# Mutating an antibody against a HicB-like antitoxin

The target was the HicB-like antitoxin of toxin-antitoxin system domain-containing protein from Deinococci.

Target sequence: MEKTTPQTIEHLLTLPYKIELYPEPEGGFTALHPELSGCMTQGETVEETLQMLQEAKEIWLETALEMGLQIPEPDSVKPKSRKQG

Starting antibody Fv, with heavy chain (HC) and light chain (LC) each numbered sequentially: VH: EVQLVESGPALVKPTQTLTLTCSFSGFRGSQGFIAESWIRQPPGKALEWLALISESNKSSYITYSSSLKTRLTISKDTSKSQVVLTMTNMDPVDTATYYCARAFYFYDEGSWVIYLWGRGTLVTVSS VL: QPVLTQPPSASGTPGQRVTISCSGSSSNMGDYGVSWYQQVPGTAPKLLIYGNNERPSGVPDRFSGSKSATSASLAISGLQSEDEADYYCAASPISSDDAIVFGGGTKLTVL

The two are predicted to dock like this:
């Protein structure tokens, strides 16, 4: 569709994708972006894990653009009268 | 731009060990949904998958062609943006173009998809 | 090494529709996604179709894919001379040691 203009990596990196963070029973954390299927990483501390997730997001989005995938917008950007927090 | 460059010897004698290096311009980090892979193609013949490596910061996933696994070793050095394949006991039938490739894991379909190929390097195995 | 089965050759004239089949088994194809690669003579392969029927950016819409449980098909409509190439299907049967399994390849000739 002509209305579906190509998304740029610069624009996508400004979008507020959700972050989910899970403590692991053996120690450390797993973090992911639920809107970006498979975009996840693991680290020893919360800060380290979130830094690694940012790098994972960059690579995920770059690869998806190279492959021509339809990249979803974050739920918080969708046009609704009431947004989830 | 991301490019894959294969390097290694053009000629190998029978019984020798082949070492091939794949270098990335712009390669960064280790992600579980990204893998590097080696594929070969004998002259005029079909593509044959050899090995795949995917590393995250805490774990590594490595797998080899079931028919060749005793001869293959793959490793990745993220600090150098390199992946290395070693293949032991080379034979003239191993003459082929060897490709480095990058693959993306599709969780919904449980599959690796190759989206980027190097130009390949011809390795001839001859006395 | 397991190989998905493709016809060794196919041909058509410009403007025609050509299909290339790819057959596997439940263990090496089943519910897994199928990809297709185009290899112009003397060059490296490139991704043509992923996820059975999805096209990367830049691949013309005259290329299409389909899949049933153990069979996949690549269709090329409006055949052009530059479509003359080798075509490979691939699957990723994670239940086996082989992460990627290729078909034997199909040489497409444009007459």
């Amino acid at each position: 569709m002509e209305k579906t203009t190509p998304q740029t990596i610069e624009h996508l990196l400004t979008l507020p994708y959700k972050i989910e963070l899970y403590p692991e029973p053996e120690g450390g954390f797993t973090a992911l972006h639920p809107e970006l299927s498979g975009c996840m990483t693991q680290g020893e501390t919360v800060e380290e894990t979130l830094q690694m997730l940012q790098e994972a997001k960059e690579i995920w989005l770059e690869t998806a653009l190279e492959m021509g995938l339809q990249i979803p917008e974050p739920d918080s950007v969708k046009p609704k009268s009431r947004k989830q927090g | 731009e991301v490019q894959l460059v294969e390097s290694g010897p053009a000629l190998v004698k029978p019984t020798q060990t082949l070492t091939l290096t794949c270098s990335f311009s712009g390669f960064r980090g280790s992600q579980g949904f990204i893998a590097e892979s080696w594929i070969r193609q004998p002259p005029g013949k079909a593509l044959e998958w050899l090995a795949l490596i995917s590393e995250s910061n805490k774990s590594s996933y490595i797998t080899y062609s079931s028919s060749l696994k005793t001869r293959l070793t793959i490793s990745k050095d993220t600090s150098k943006s390199q992946v290395v394949l070693t293949m032991t006991n080379m034979d003239p039938v191993d003459t082929a173009t060897y490709y480095c490739a990058r693959a993306f894991y599709f969780y919904d379909e449980g599959s690796w998809v190759i989206y980027l190929w190097g130009r390949g390097t011809l390795v001839t195995v001859s006395s | 090494q397991p190989v998905l089965t493709q016809p060794p050759s196919a041909s058509g004239t410009p403007g025609q529709r050509v299909t290339i089949s790819c057959s596997g088994s439940s263990s090496n194809m089943g519910d897994y996604g199928v990809s297709w690669y185009q290899q112009v003579p003397g060059t490296a392969p490139k991704l043509l179709i992923y996820g059975n029927n999805e096209r990367p950016s830049g691949v013309p819409d005259r290329f299409s894919g389909s899949k049933s449980a153990t069979s996949a098909s690549l269709a090329i409509s409006g055949l052009q001379s530059e479509d003359e190439a080798d075509y490979y299907c691939a699957a990723s049967p994670i239940s086996s040691d082989d992460a990627i399994v290729f078909g034997g390849g199909t040489k497409l000739t444009v007459l």

All structures and binding effects here were predicted from computer models, and none was measured.

## 1. HC Arg28, HC Tyr107 and LC Ser57

The variant with phenylalanine in place of HC Arg28, serine in place of HC Tyr107 and valine in place of LC Ser57 was predicted to bind less strongly than the starting design. HC Ser107 and LC Val57 gained hydrogen bonds to target loops, at Ser37 and Gly38 and at Gly68 respectively. These apparently did not offset the losses, which included HC Arg28's salt bridge to target Glu58.

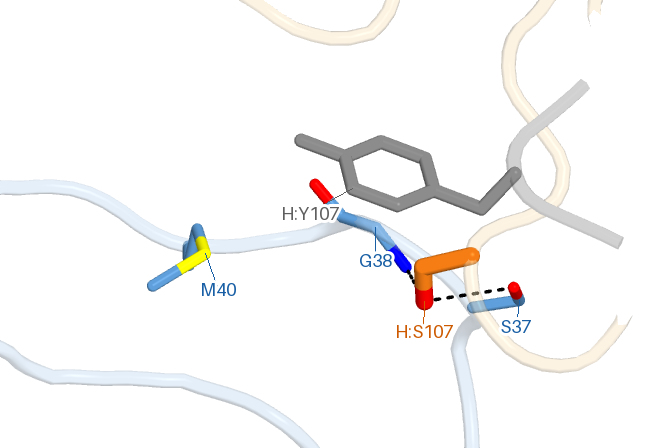
Serine in place of HC Tyr107 near target Ser37, Gly38 and Met40, with the old side chain gray, the new one orange and target residues blue. In every panel, a dashed line is a polar contact in that particular model; the text counts only contacts that most of the models share.

## 2. HC Phe33, HC Tyr115 and LC Tyr50

When isoleucine in place of HC Phe33, arginine in place of HC Tyr115 and proline in place of LC Tyr50 were modeled, the complex was greatly destabilized, with no reliable binding pose. HC Phe33, in CDR-H1, had nestled against target Cys39, Ala56, Ile59 and Trp60, and both tyrosines had covered target Met67. Stripping these rings from a largely hydrophobic surface probably cost too much packing.

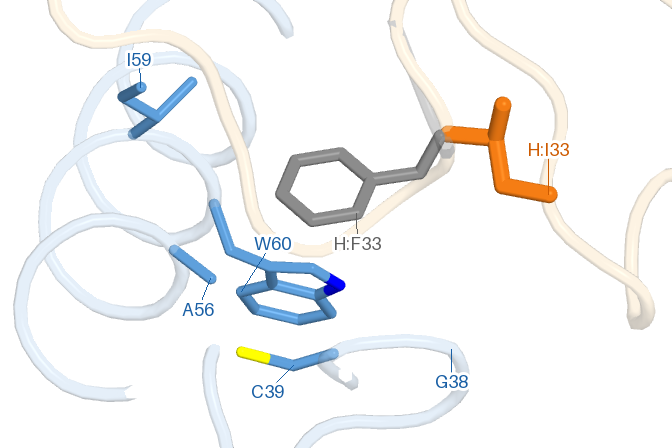
Isoleucine in place of HC Phe33, overlaid on the earlier pose near target Cys39, Ile59 and Trp60.

## 3. HC Phe104, HC Tyr115 and LC Tyr50

According to the prediction, the variant with tyrosine in place of HC Phe104, glutamate in place of HC Tyr115 and aspartate in place of LC Tyr50 bound far worse than the running best. Its placement was uncertain. HC Phe104, in CDR-H3, had rested on target Trp60, Thr63 and Met67. Crowding a hydroxyl and two carboxylates around that methionine would likely bury groups that prefer water.

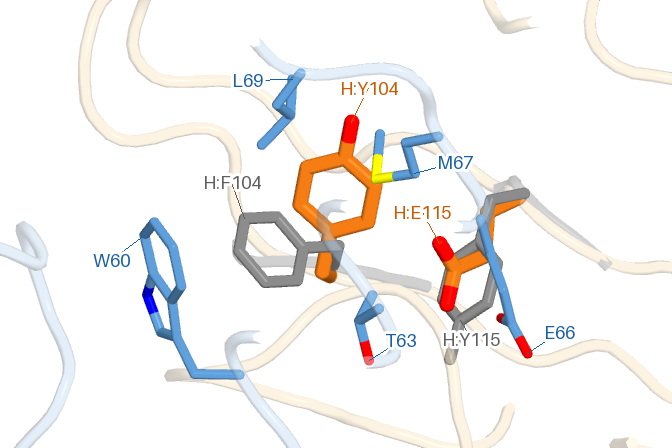
Tyrosine and glutamate in place of HC Phe104 and Tyr115, overlaid on the earlier pose near target Trp60, Thr63 and Met67.

## 4. HC Phe106, Tyr107 and Tyr115

The variant with proline in place of HC Phe106, serine in place of HC Tyr107 and arginine in place of HC Tyr115 was expected to bind far less strongly. No dependable pose emerged. These CDR-H3 rings had lain against target Gly38, Thr63, Met67 and Leu69. Besides giving up that packing, the variant may have bent the loop through its new proline.

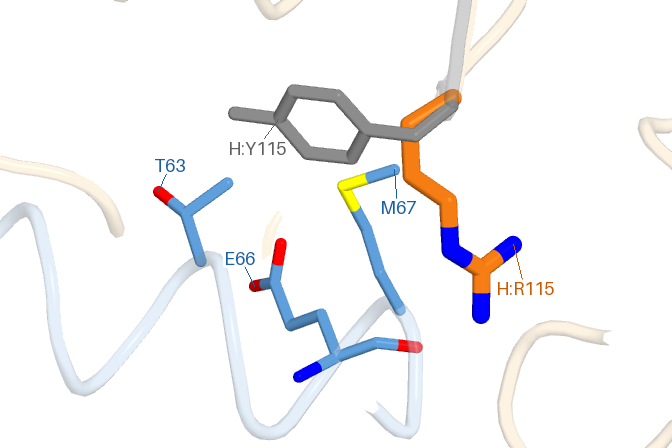
Arginine in place of HC Tyr115, overlaid on the earlier pose near target Thr63, Glu66 and Met67.

## 5. HC Phe33, HC Phe104 and LC Ser57

When isoleucine in place of HC Phe33, histidine in place of HC Phe104 and arginine in place of LC Ser57 were modeled, the complex was severely destabilized and could not be positioned reliably. The serine had only grazed the target, whereas both phenylalanines had pressed on target Trp60. A smaller isoleucine and a more polar histidine may have covered it poorly.

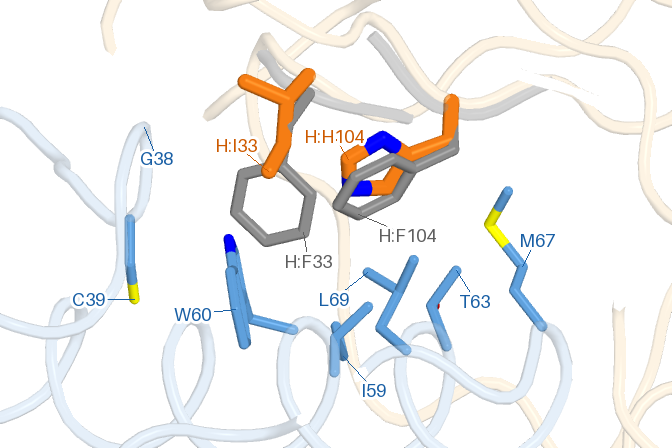
Isoleucine and histidine in place of HC Phe33 and Phe104, overlaid on the earlier pose near target Ile59, Trp60 and Met67.

## 6. HC Phe104, HC Tyr115 and LC Tyr50

The prediction had the variant with leucine in place of HC Phe104, aspartate in place of HC Tyr115 and methionine in place of LC Tyr50 binding worse than the running best. HC Leu104 no longer reached target Trp60, and HC Asp115 lost target Thr63. LC Met50 kept the tyrosine's contacts with target Met67 and Leu69, so the shorter HC side chains were the likelier problem.

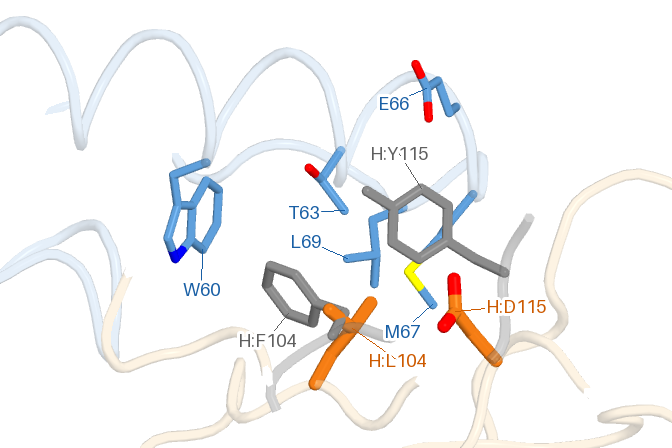
Leucine and aspartate in place of HC Phe104 and Tyr115 near target Trp60, Thr63 and Met67.

## 7. HC Gly32, Ser56 and Val113

The variant with proline in place of HC Gly32, phenylalanine in place of HC Ser56 and leucine in place of HC Val113 was predicted to bind more strongly, and it became the running best. Where the serine had made no lasting contact, HC Phe56 in CDR-H2 packed against target Thr41 and Met52. HC Pro32 brushed target Met40 and may have stiffened CDR-H1, while HC Leu113 stayed on target Met67. LC Tyr50 also gained a hydrogen bond to the backbone of target Gln70. No single mutation could be credited.

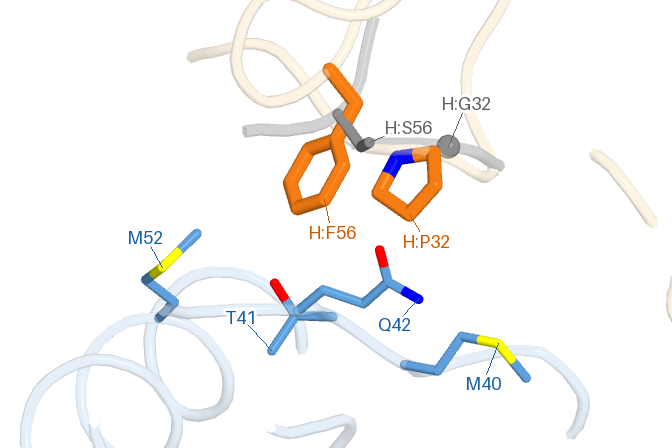
Phenylalanine and proline in place of HC Ser56 and Gly32 near target Met40, Thr41 and Met52.

## 8. HC Arg28, HC Phe33 and LC Tyr50

When lysine in place of HC Arg28, tyrosine in place of HC Phe33 and tryptophan in place of LC Tyr50 were modeled, the complex was sharply destabilized, leaving its arrangement in doubt. Lysine kept the charge that had paired with target Glu58 and Glu62. However, HC Tyr33 brought a hydroxyl to a hydrophobic site, and LC Trp50 lacked the hydroxyl that had presumably bonded to target Gln70.

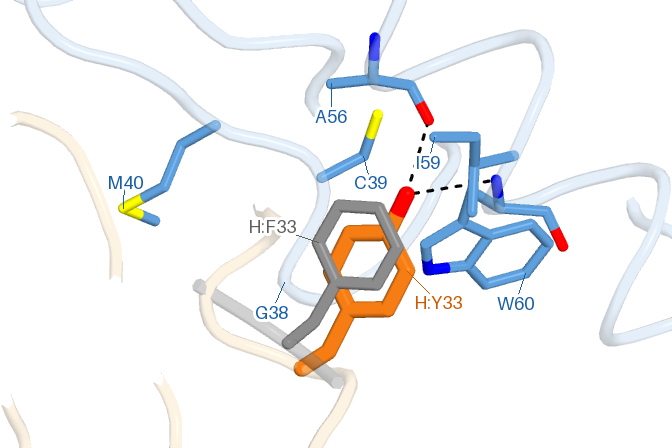
Tyrosine in place of HC Phe33 near target Cys39, Ala56, Ile59 and Trp60.

## 9. HC Arg28, Pro32 and Asn57

According to the prediction, the variant with tyrosine in place of HC Arg28, isoleucine in place of HC Pro32 and threonine in place of HC Asn57 bound about as well as the running best, which was retained. The salt bridges to target Glu58 and Glu62 disappeared, HC Ile32 packed on target Thr41, and HC Thr57 only skimmed target Met52. Either the bridges were worth little or the new packing compensated.

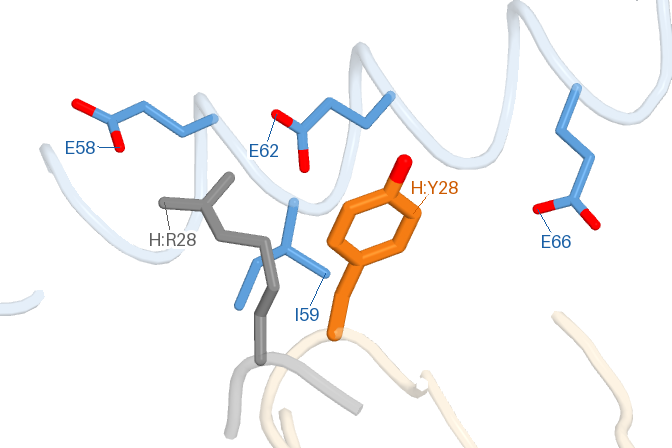
Tyrosine in place of HC Arg28 near target Glu58, Ile59 and Glu62.

## 10. HC Tyr107, HC Asp108 and LC Pro56

The variant with aspartate in place of HC Tyr107, asparagine in place of HC Asp108 and glutamine in place of LC Pro56 was expected to bind less strongly. Short HC Asp107 gave up the packing on target Ser37 and Gly38. HC Asn108 still hydrogen-bonded to target Ser37, though no longer through its own backbone. LC Gln56 bonded to the backbone of target Met67, but LC Ser57 lost its bond to target Gly68. The modeled hold on both target loops seemed looser.

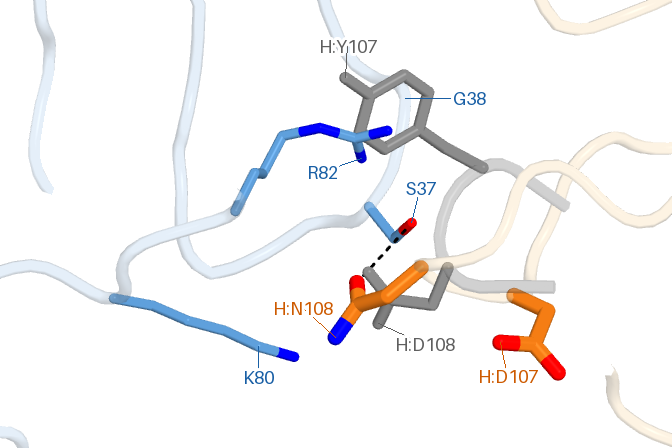
Aspartate and asparagine in place of HC Tyr107 and Asp108 near target Ser37 and Gly38.

## 11. HC Phe56, HC Phe104 and LC Tyr50

Modeling tyrosine in place of HC Phe56, leucine in place of HC Phe104 and phenylalanine in place of LC Tyr50 greatly destabilized the complex, and no convincing pose was found. HC Phe104 had spanned target Trp60, Thr63, Met67 and Leu69, a stretch probably too wide for leucine. LC Phe50 also had no hydroxyl to offer target Gln70.

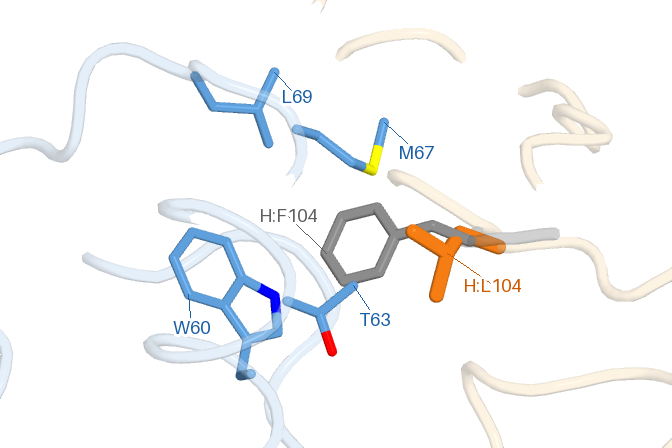
Leucine in place of HC Phe104 near target Trp60, Thr63, Met67 and Leu69.

## 12. HC Phe56, LC Tyr50 and LC Ser57

The variant with tyrosine in place of HC Phe56, phenylalanine in place of LC Tyr50 and glutamate in place of LC Ser57 was predicted to bind worse than the running best. HC Tyr56 lost target Met52, and the LC hydrogen bonds to target Gln70 and Gly68 vanished. Variant 11 shared the first two mutations but fared much worse, which pointed to the value of HC Phe104.

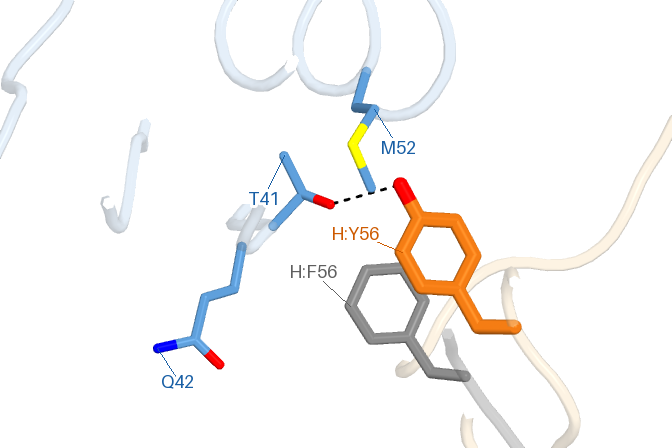
Tyrosine in place of HC Phe56 near target Thr41, Gln42 and Met52.

## 13. HC Tyr107, HC Leu116 and LC Ser57

The variant with glutamate in place of HC Tyr107, arginine in place of HC Leu116 and leucine in place of LC Ser57 was expected to bind more strongly, and all three mutations were carried forward. HC Arg116 turned a position without lasting contact into a salt bridge with target Glu66. HC Glu107, longer than the earlier aspartate, kept the packing on target Ser37 and Gly38 and hydrogen-bonded to the latter's backbone. LC Leu57 added packing on target Gly68. Any of these may have helped.

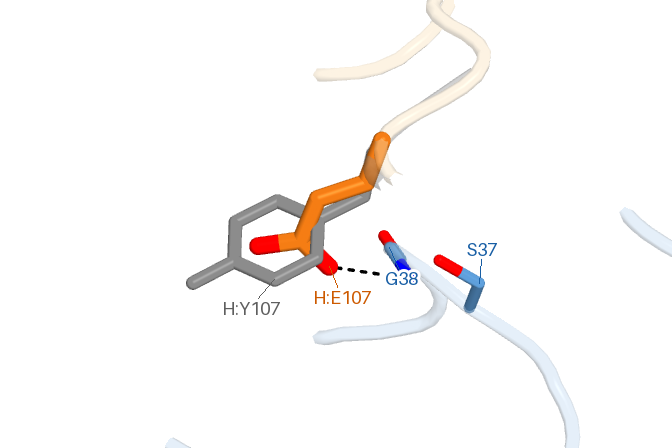
Glutamate in place of HC Tyr107 near target Ser37 and Gly38.

## 14. HC Phe33, HC Arg116 and LC Pro56

When arginine in place of HC Phe33, histidine in place of HC Arg116 and serine in place of LC Pro56 were modeled, the complex was severely destabilized, with no trustworthy pose. HC Arg33 would bring a charge to the hydrophobic site by target Trp60, while mostly neutral histidine would pair poorly with target Glu66. The proline that had rested on target Gly68 was gone too.

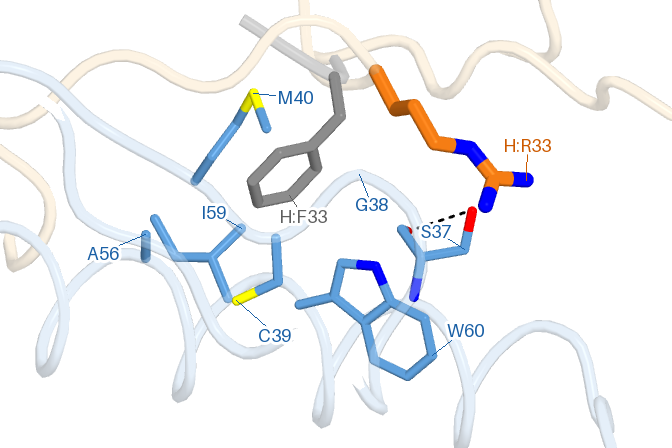
Arginine in place of HC Phe33 near target Cys39, Ile59 and Trp60.

## 15. HC Phe33, Leu113 and Tyr115

According to the prediction, the variant with tyrosine in place of HC Phe33, proline in place of HC Leu113 and phenylalanine in place of HC Tyr115 bound far worse than the running best. Its pose was unresolved. HC Leu113 and Tyr115 had both packed on target Met67, and proline could have distorted their loop. As in variant 8, the hydroxyl of HC Tyr33 was also a suspect.

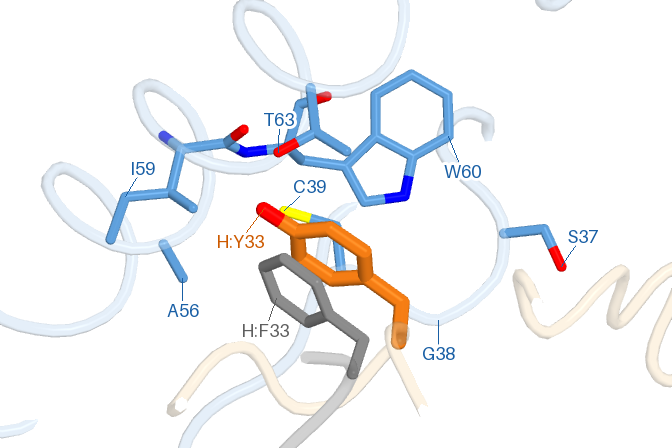
Tyrosine in place of HC Phe33 near target Cys39, Ala56, Ile59 and Trp60.

## 16. HC Gln31, HC Phe106 and LC Leu57

The variant with valine in place of HC Gln31, aspartate in place of HC Phe106 and aspartate in place of LC Leu57 was predicted to bind more strongly, and it became the running best. The contacts did not explain why. HC Val31 met target Ala56 and Ile59 as glutamine had, though its nonpolar side chain may suit them better. HC Phe106 had already lost steady contact, and aspartate made none. LC Asp57 kept the hold on target Gly68, while HC Glu107 lost its hydrogen bond.

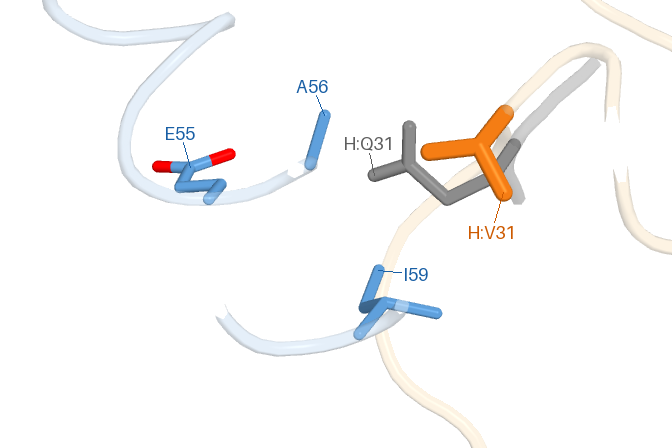
Valine in place of HC Gln31 near target Glu55, Ala56 and Ile59.

## 17. HC Phe33, HC Arg116 and LC Tyr50

When leucine in place of HC Phe33, leucine in place of HC Arg116 and glutamine in place of LC Tyr50 were modeled, the complex was greatly destabilized and lacked a credible pose. HC Leu33 was hydrophobic but perhaps the wrong shape for the site by target Trp60. HC Leu116 could not form the salt bridge to target Glu66, and LC Gln50 offered target Leu69 no ring.

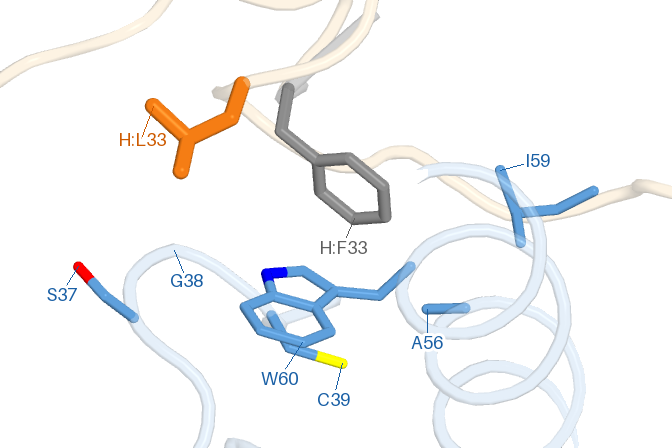
Leucine in place of HC Phe33 near target Cys39, Ala56, Ile59 and Trp60.

## What the target wants from a binder

The best design was variant 16, which also carried the mutations of variants 7 and 13. It had a confidently modeled interface and was predicted to bind far better than the start.

Final sequence: VH: EVQLVESGPALVKPTQTLTLTCSFSGFRGSVPFIAESWIRQPPGKALEWLALISEFNKSSYITYSSSLKTRLTISKDTSKSQVVLTMTNMDPVDTATYYCARAFYDEDEGSWLIYRWGRGTLVTVSS VL: QPVLTQPPSASGTPGQRVTISCSGSSSNMGDYGVSWYQQVPGTAPKLLIYGNNERPDGVPDRFSGSKSATSASLAISGLQSEDEADYYCAASPISSDDAIVFGGGTKLTVL

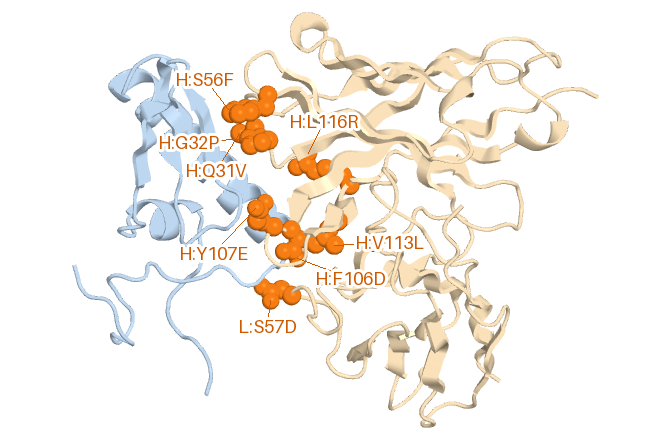
The whole final complex, with the target pale blue, the binder pale orange and side chains that differ from the start as orange spheres.

The predictions favored an aromatic core on the target's helical surface and adjoining loops: HC Phe33 against Cys39, Ala56, Ile59 and Trp60, HC Phe104 and Tyr115 over Thr63 and Met67, and LC Tyr50 on Leu69 with a hydrogen bond to Gln70. Every variant that altered one of these fared worse, although other mutations always came along.

Around that core, they favored nonpolar side chains at HC 31, 32 and 113, phenylalanine at HC 56 against the target strand, and arginine at HC 116 facing target Glu66. HC Glu107 and Asp108 suited the target's Ser37 loop. LC 57 held target Gly68 mainly through its backbone and accepted both leucine and aspartate, while HC Arg28's salt bridges appeared replaceable.

The predictions argued against shrinking the core rings, swapping them for charges or even adding or removing a hydroxyl there. The gains came with that core intact and the changes made around its rim.